# Side-chain preferences of a minibinder against an Aquimarina collagen-like protein

A phenylalanine at the very end of the chain marks one edge of the binding site on the target, a collagen-like protein from Aquimarina. From there the site runs across hydrophobic strands to a proline-rich loop, with acidic residues around its rim.

Target sequence: MKKIFTLLCITTFMLTSCSNDDDTDFDTIGQSFEVDNVDFIGPEFAVNIPFPAGVEVFDADVVLVYRLEEVVNGNDVWEPLPTPLIILDSGGELTYRFNFTLNDVDILLDTPDIGLVGTNFTDNQVFRIVIVPSRFAQDSKIDFSDINAVQSALKLDF

The binder is a helical miniprotein of 89 residues that meets this surface mainly through its first two helices.

Starting design: RRRRRRYYMFLTLLIQFLFARRRYERARDPERKKKYAFHAIWYYVYAYLYREYGEERANEEMDRESDRIVREIDNDYAETYERYLRRFR

The predicted pose of the binder on its target:
Amino acid sequence: MKKIFTLLCITTFMLTSCSNDDDTDFDTIGQSFEVDNVDFIGPEFAVNIPFPAGVEVFDADVVLVYRLEEVVNGNDVWEPLPTPLIILDSGGELTYRFNFTLNDVDILLDTPDIGLVGTNFTDNQVFRIVIVPSRFAQDSKIDFSDINAVQSALKLDF
Amino acid sequence: RRRRRRYYMFLTLLIQFLFARRRYERARDPERKKKYAFHAIWYYVYAYLYREYGEERANEEMDRESDRIVREIDNDYAETYERYLRRFR
Repeated sequence: MKKIFTLLCITTFMLTSCSNDDDTDFDTIGQSFEVDNVDFIGPEFAVNIPFPAGVEVFDADVVLVYRLEEVVNGNDVWEPLPTPLIILDSGGELTYRFNFTLNDVDILLDTPDIGLVGTNFTDNQVFRIVIVPSRFAQDSKIDFSDINAVQSALKLDF
Repeated sequence: RRRRRRYYMFLTLLIQFLFARRRYERARDPERKKKYAFHAIWYYVYAYLYREYGEERANEEMDRESDRIVREIDNDYAETYERYLRRFR
């Protein structure tokens, strides 16, 4: 995993900044909101983000989380969570992971050596959180090995 | 107890796969297509390993799978994307 993400991180950094057209349209999926100025502070390097007033999360809803990777020409570039392993120029390694309840989202920065993780990854982070409606997640008859069944359940036009 | 998982990680990974696939198919820039090809394959493979083996074993298997996927993507991302995903459209 380590070598994989180093190559992709370098490539992504150079090129992901060209277009807003490739970003997911968060507002058509369901409710979404952003949190900014997120700092990962030890010893846990985890943050708790309560759902804001007016956002309802039901039992079978699915939560998606995206990290603002960069802004290019005024266009936000969003990286989905959980991330593949990120390899830094320092030799540091990290992943961003999350879990959620009906009330909040926990976002976790996992690293074996926080001393090798620069402030570009721990300080002033921005996340976008998207709630996908329950009608999709509760259907126990969906054959998740069949991508057409999953796509149909999401009601996505591909 | 304070942190409860209310979602299925497998389903989250599948959704991220579907968005990565959509981004791949819409992207015109080759380096972005390469990134999205990798994301699509990575989330898809990890999702099914997660379901098949659970988290611990899936993470172990994913180390080897990720190395292979990166080498194949670096060689020819479009062929690799089509080979991994054609059977599951």

The structures and binding effects described here are inferred by computation, not observed in experiments. Each design is made from and compared with the running best, initially the starting design.

## 1. R5K/F38E

R5K/F38E amounts to a predicted downgrade in binding. Beforehand, binder F38 in helix 2 rests against target P84, while R5 in the binder's N-terminal loop only grazes target N99 and F100. The variant cannot be placed reliably on the target. A carboxylate is plausibly a poor substitute for a ring lying against proline, but neither change is isolated.

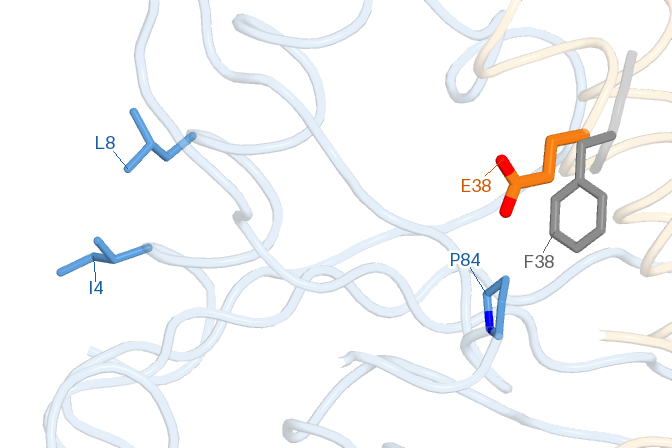
The F38E change near target I4, L8 and P84, with the old side chain gray, the new one orange and target residues blue. In every panel, a dashed line is a polar contact in that particular model; the description keeps to bonds found in a majority of the models.

## 2. L18Y/R23K

Carrying L18Y/R23K, the binder is predicted to bind worse than the running best. In helix 1, position 18 leaves target I147 and Q151 for L156, and position 23 trades a hydrogen bond to the target's W78 backbone for a salt bridge with target D22. The binder shifts, and its R21 loses a hydrogen bond to target Q151. The new charge pair apparently does not offset these losses.

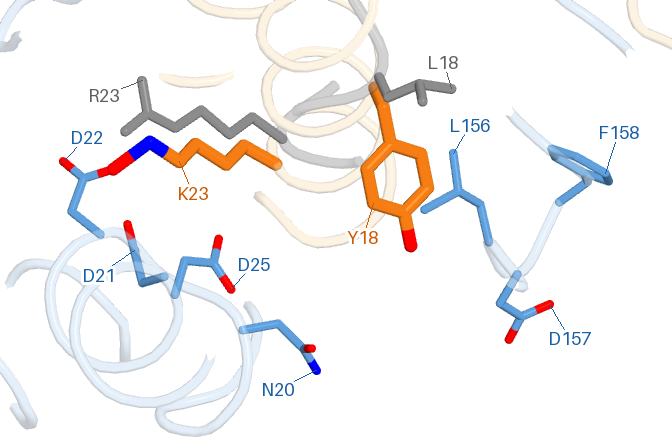
R23K and L18Y, with target D22, D25, L156 and F158.

## 3. H39Y

The H39Y variant, modelled with the target, appears to be a stronger binder. The histidine in helix 2 has no stable partner, whereas tyrosine lies against target P80 and P84. Aromatic faces pair well with proline rings, and the longer side chain probably reaches surface that histidine leaves uncovered. H39Y is carried forward.

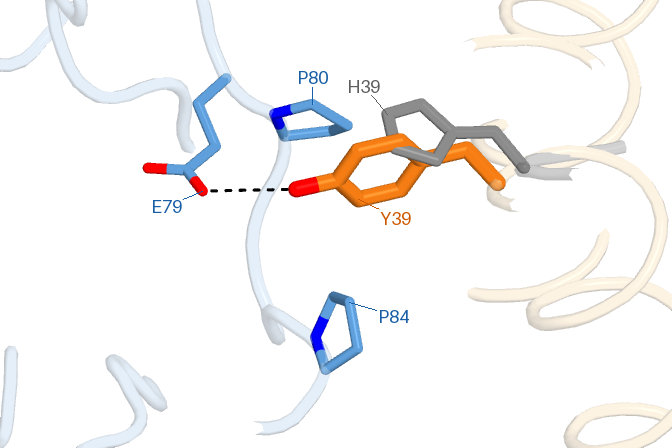
H39Y beside target E79, P80 and P84.

## 4. T12R

With T12R, predicted binding gets far worse. Binder T12 in helix 1 sits against target F98, and the arginine variant yields no trustworthy arrangement of the complex. The likely reason is that a long, charged side chain cannot fit against these hydrophobic strands.

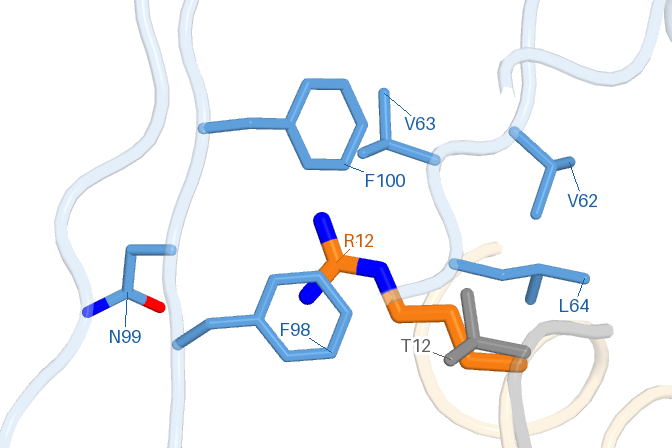
T12R among target V62, V63, L64 and F98.

## 5. R23Y/W42I

What R23Y/W42I does is reduce predicted binding sharply. In the running best, binder R23 only brushes the target, but W42 in helix 2 covers target P82, T83 and P84. The variant has no dependable placement. Losing the broad indole is a plausible cause, although the tyrosine may also contribute.

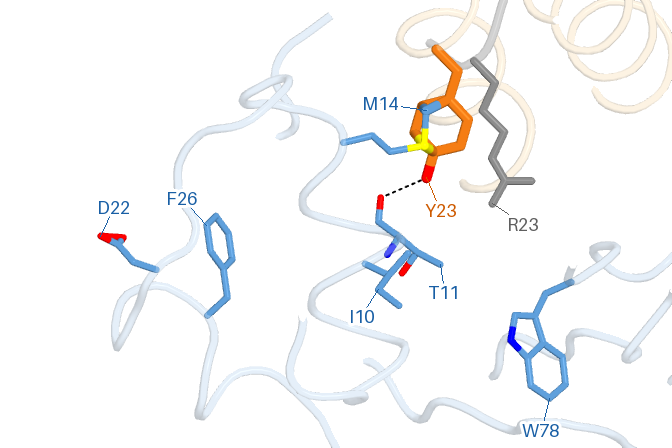
R23Y with target D22, F26 and W78.

## 6. L18V

L18V is best read as a step down in modelled binding. Binder L18 reaches target I147 and Q151, whereas valine holds no lasting contact. The binder moves, bringing its R5 against target N99. Valine is still hydrophobic but, with one carbon fewer, seems too short to span the gap.

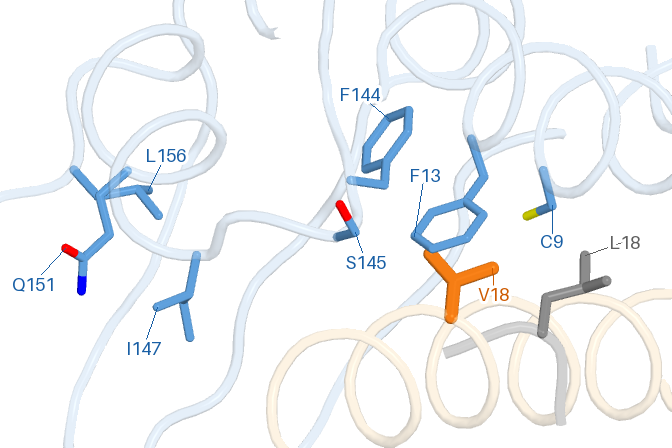
L18V with target F144, I147, Q151 and L156.

## 7. L18Y

Bearing L18Y alone, the binder is expected to bind far worse than the running best. Tyrosine again exchanges target I147 and Q151 for L156. Binder F17 and F88 also lose target I147, and binder R21 loses its hydrogen bond to target Q151. The bulky ring seems to unsettle the whole patch against this target helix.

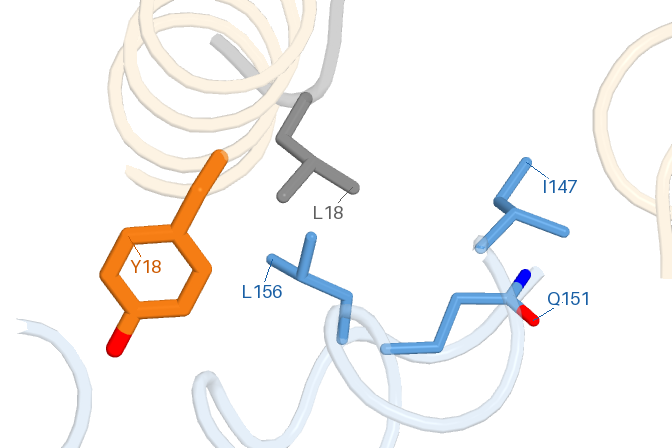
L18Y near target I147, Q151 and L156.

## 8. R4F

In the modelled complex, the R4F variant seems no different as a binder. Neither side chain at this loop position engages the target consistently, which may explain why so large a chemical change matters so little here. It is not kept.

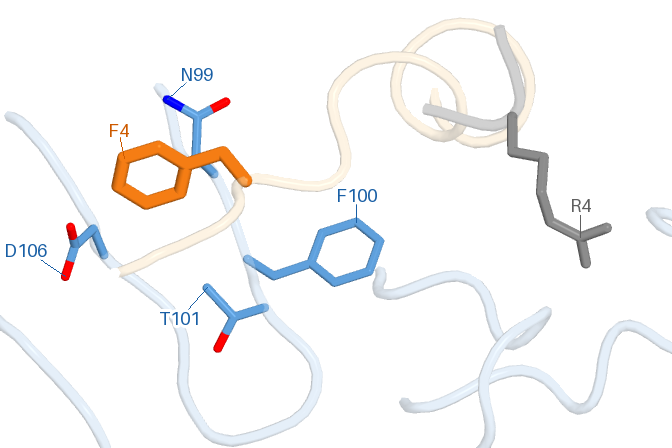
R4F near target N99, F100, T101 and D106, with the old binder laid onto the new pose.

## 9. T12Q

As for T12Q, computed binding becomes much worse. Where threonine lies against target F98, glutamine leaves the binder without a credible position. Since both a neutral and a charged replacement fare badly, length or the loss of threonine's branched shape is a likelier explanation than charge alone.

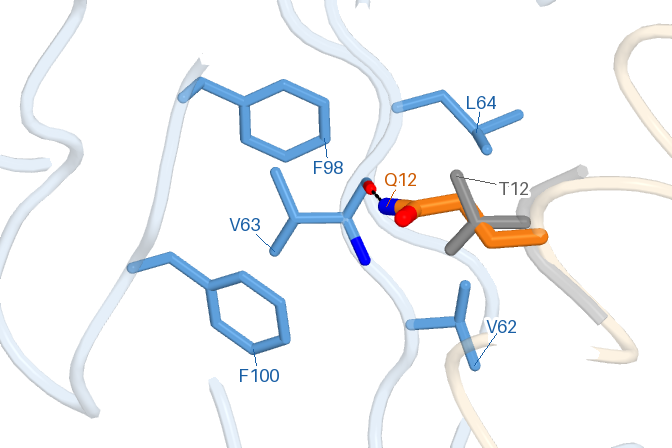
T12Q among target V62, V63, L64, F98 and F100.

## 10. L11V/F38Y

The effect of L11V/F38Y is to boost predicted binding. In helix 1, V11 retains target V62 and F144 but gives up F136; in helix 2, Y38 keeps a ring against target P84. The binder repositions, and its F19 leaves target I29. These contacts do not explain the gain, and neither change can be credited alone. Both are carried forward.

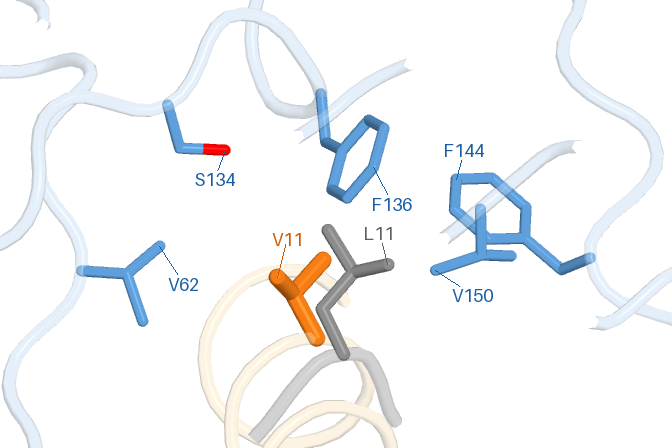
L11V beside target V62, F136 and F144.

## 11. R3Y

R3Y can be regarded as a predicted upgrade to binding. Arginine at this loop position has no settled contact, but tyrosine lies against target N99 and D106 and hydrogen-bonds to the latter. As the complex adjusts, binder F19 regains target I29 and binder R32 forms a salt bridge with target D22. A ring tipped with a hydroxyl probably suits these polar strand residues. R3Y joins the running best.

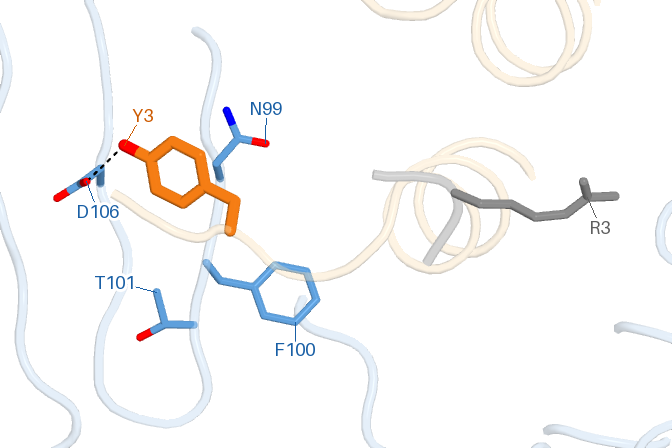
R3Y with target N99, F100 and D106, the old binder superposed on the new pose.

## 12. Y3L

With Y3L in place, the binder is predicted to bind less well than the running best. Leucine keeps neither the packing against target N99 and D106 nor the hydrogen bond. Farther away, binder L14 loses target I147, and binder Y48 moves its hydrogen bond from the backbone of target S145 to that of F144. Hydrophobicity alone appears insufficient at position 3.

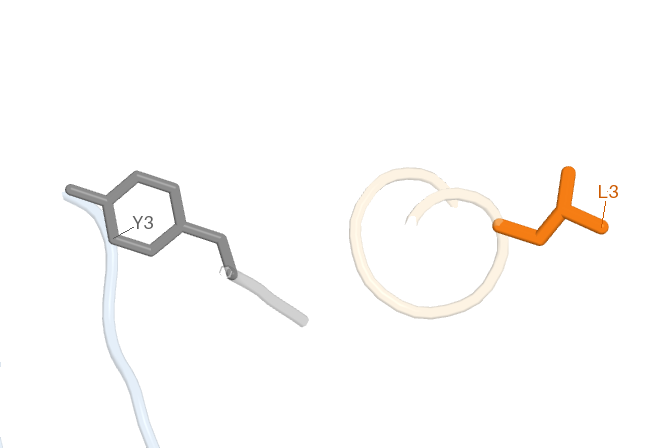
Y3L, with the old binder laid onto the new pose and no target residue near enough to draw.

## 13. L18I/R22K

The L18I/R22K variant, as modelled, binds about as well as the running best. Binder I18 keeps target I147 and exchanges Q151 and F158 for V150 and L154, while binder K22 lacks arginine's contact with target F158. Isoleucine matches leucine in size and hydrophobicity, which may be why it is tolerated in this pair. Neither change is retained.

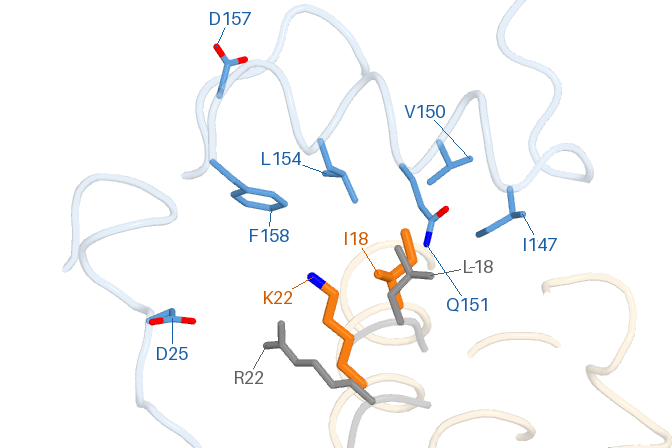
L18I and R22K with target I147, V150, L154 and F158.

## 14. Y3L/L13Y

In the case of Y3L/L13Y, predicted binding falls steeply. Binder position 3 again loses target N99 and D106. Y13 in helix 1 still touches target P82, but binder Q16 and W42 lose packing against target Y66 and T83, respectively, despite new contacts elsewhere. Because Y3L alone costs less, the larger residue at position 13 probably adds to the harm, perhaps by crowding the proline-rich loop.

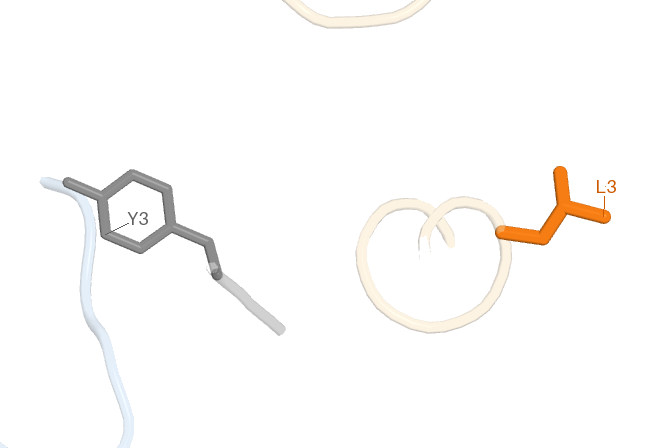
Y3L, with the old binder overlaid on the new pose and no target residue within drawing distance.

## 15. R4S/R32K

What R4S/R32K does is greatly weaken computed binding. In the running best, binder R4 now forms a salt bridge with target D59 and holds target F100 through packing and a backbone hydrogen bond; serine keeps none of this. In helix 2, K32 loses arginine's salt bridge with target D22, and the binder shifts. Position 4 may matter more now that the loop is engaged than it did in design 8, but the two changes cannot be separated.

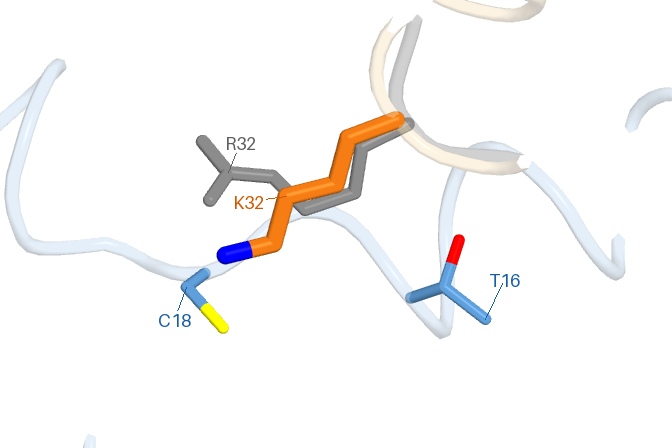
R32K near target T16 and C18, with the old binder laid onto the new pose.

## 16. L18S

L18S represents a large downgrade in predicted binding. Binder L18 touches target I147, Q151 and F158, while serine meets only L156; binder R32 also loses its salt bridge with target D22. Together with the valine, tyrosine and isoleucine designs, this suggests that position 18 needs an aliphatic side chain of about leucine's size.

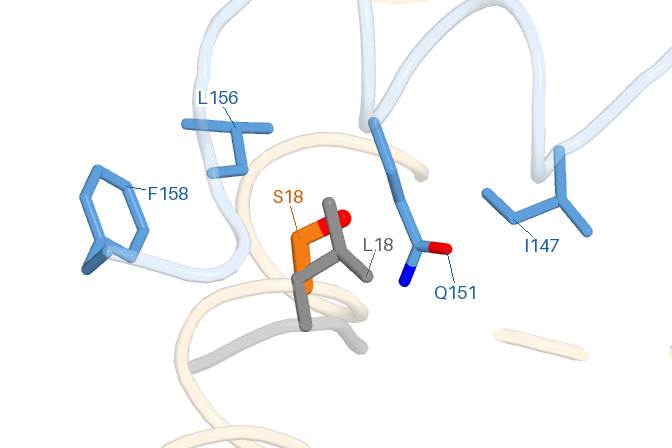
L18S with target I147, Q151, L156 and F158.

## 17. Y8L/R22D

Carrying Y8L/R22D, the binder is expected to bind better than the running best. In helix 1, L8 keeps target A60 and F100 while giving up tyrosine's hydrogen bond to the target's D59 backbone, and binder D22 still touches target F158. Binder F19 moves from target I29 to P80, binder K35 gains a salt bridge with target E79, and binder R32 loses its bridge to target D22. The benefit may lie in these indirect adjustments, with neither change isolated. Both are carried forward.

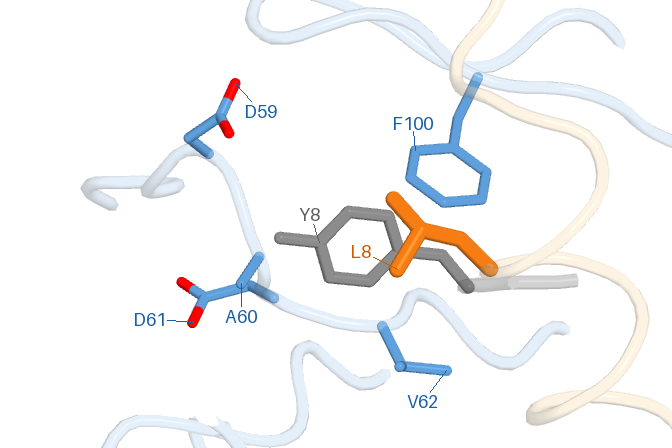
Y8L beside target D59, A60 and F100.

## 18. R23W/R32L

Modelled with the target, the R23W/R32L variant appears to be a far weaker binder. Binder W23 preserves a hydrogen bond to target T24 and adds packing against Y66 and P80. However, binder L32 cannot keep arginine's salt bridge with target E70, and binder K35 and F19 lose target E79 and P80, respectively. Lost charge pairing at the acidic rim may outweigh the added packing, though either change could be responsible.

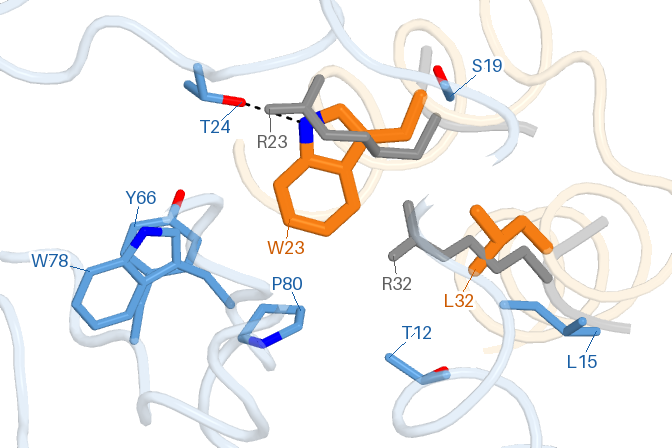
R23W and R32L with target L15, T24, Y66 and P80.

## The best design and what the target favors

Design 17 is the best overall. It carries R3Y/Y8L/L11V/R22D/F38Y/H39Y, has a confidently modelled interface and is predicted to bind far better than the starting design.

Final sequence: RRYRRRYLMFVTLLIQFLFARDRYERARDPERKKKYAYYAIWYYVYAYLYREYGEERANEEMDRESDRIVREIDNDYAETYERYLRRFR

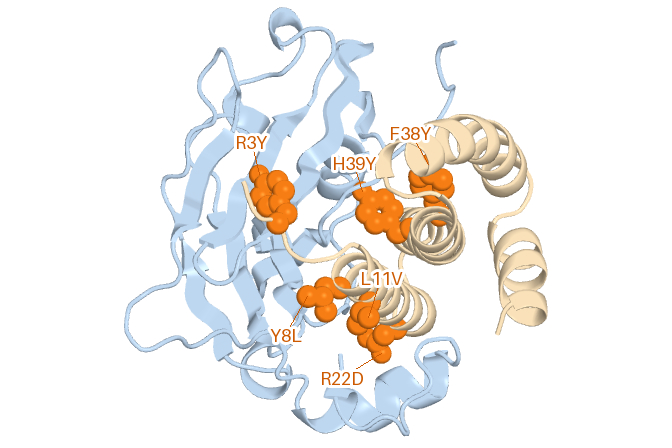
The whole final complex, with the target pale blue, the binder pale orange and side chains that differ from the start as orange spheres.

The predictions favor a closely fitted, largely hydrophobic helix 1. Binder L8, V11 and I15 cover target A60, V62 and L64, and binder Q16 hydrogen-bonds to target Y66. Position 12 is best served by compact threonine against target F98, and position 18 by leucine, or possibly isoleucine, against target I147. Long polar residues at 12, small or aromatic ones at 18, and probably extra bulk at 13 are to be avoided.

On helix 2, the predictions favor aromatic side chains, with binder Y38, Y39, W42 and Y43 covering the target loop from P80 to P84. At the rim, they favor tyrosine at binder position 3, hydrogen-bonded to target D106. They also appear to favor basic residues at binder positions 4, 32 and 35, opposite target D59, E70 and E69/E79, although that evidence comes from paired changes and modelled contacts.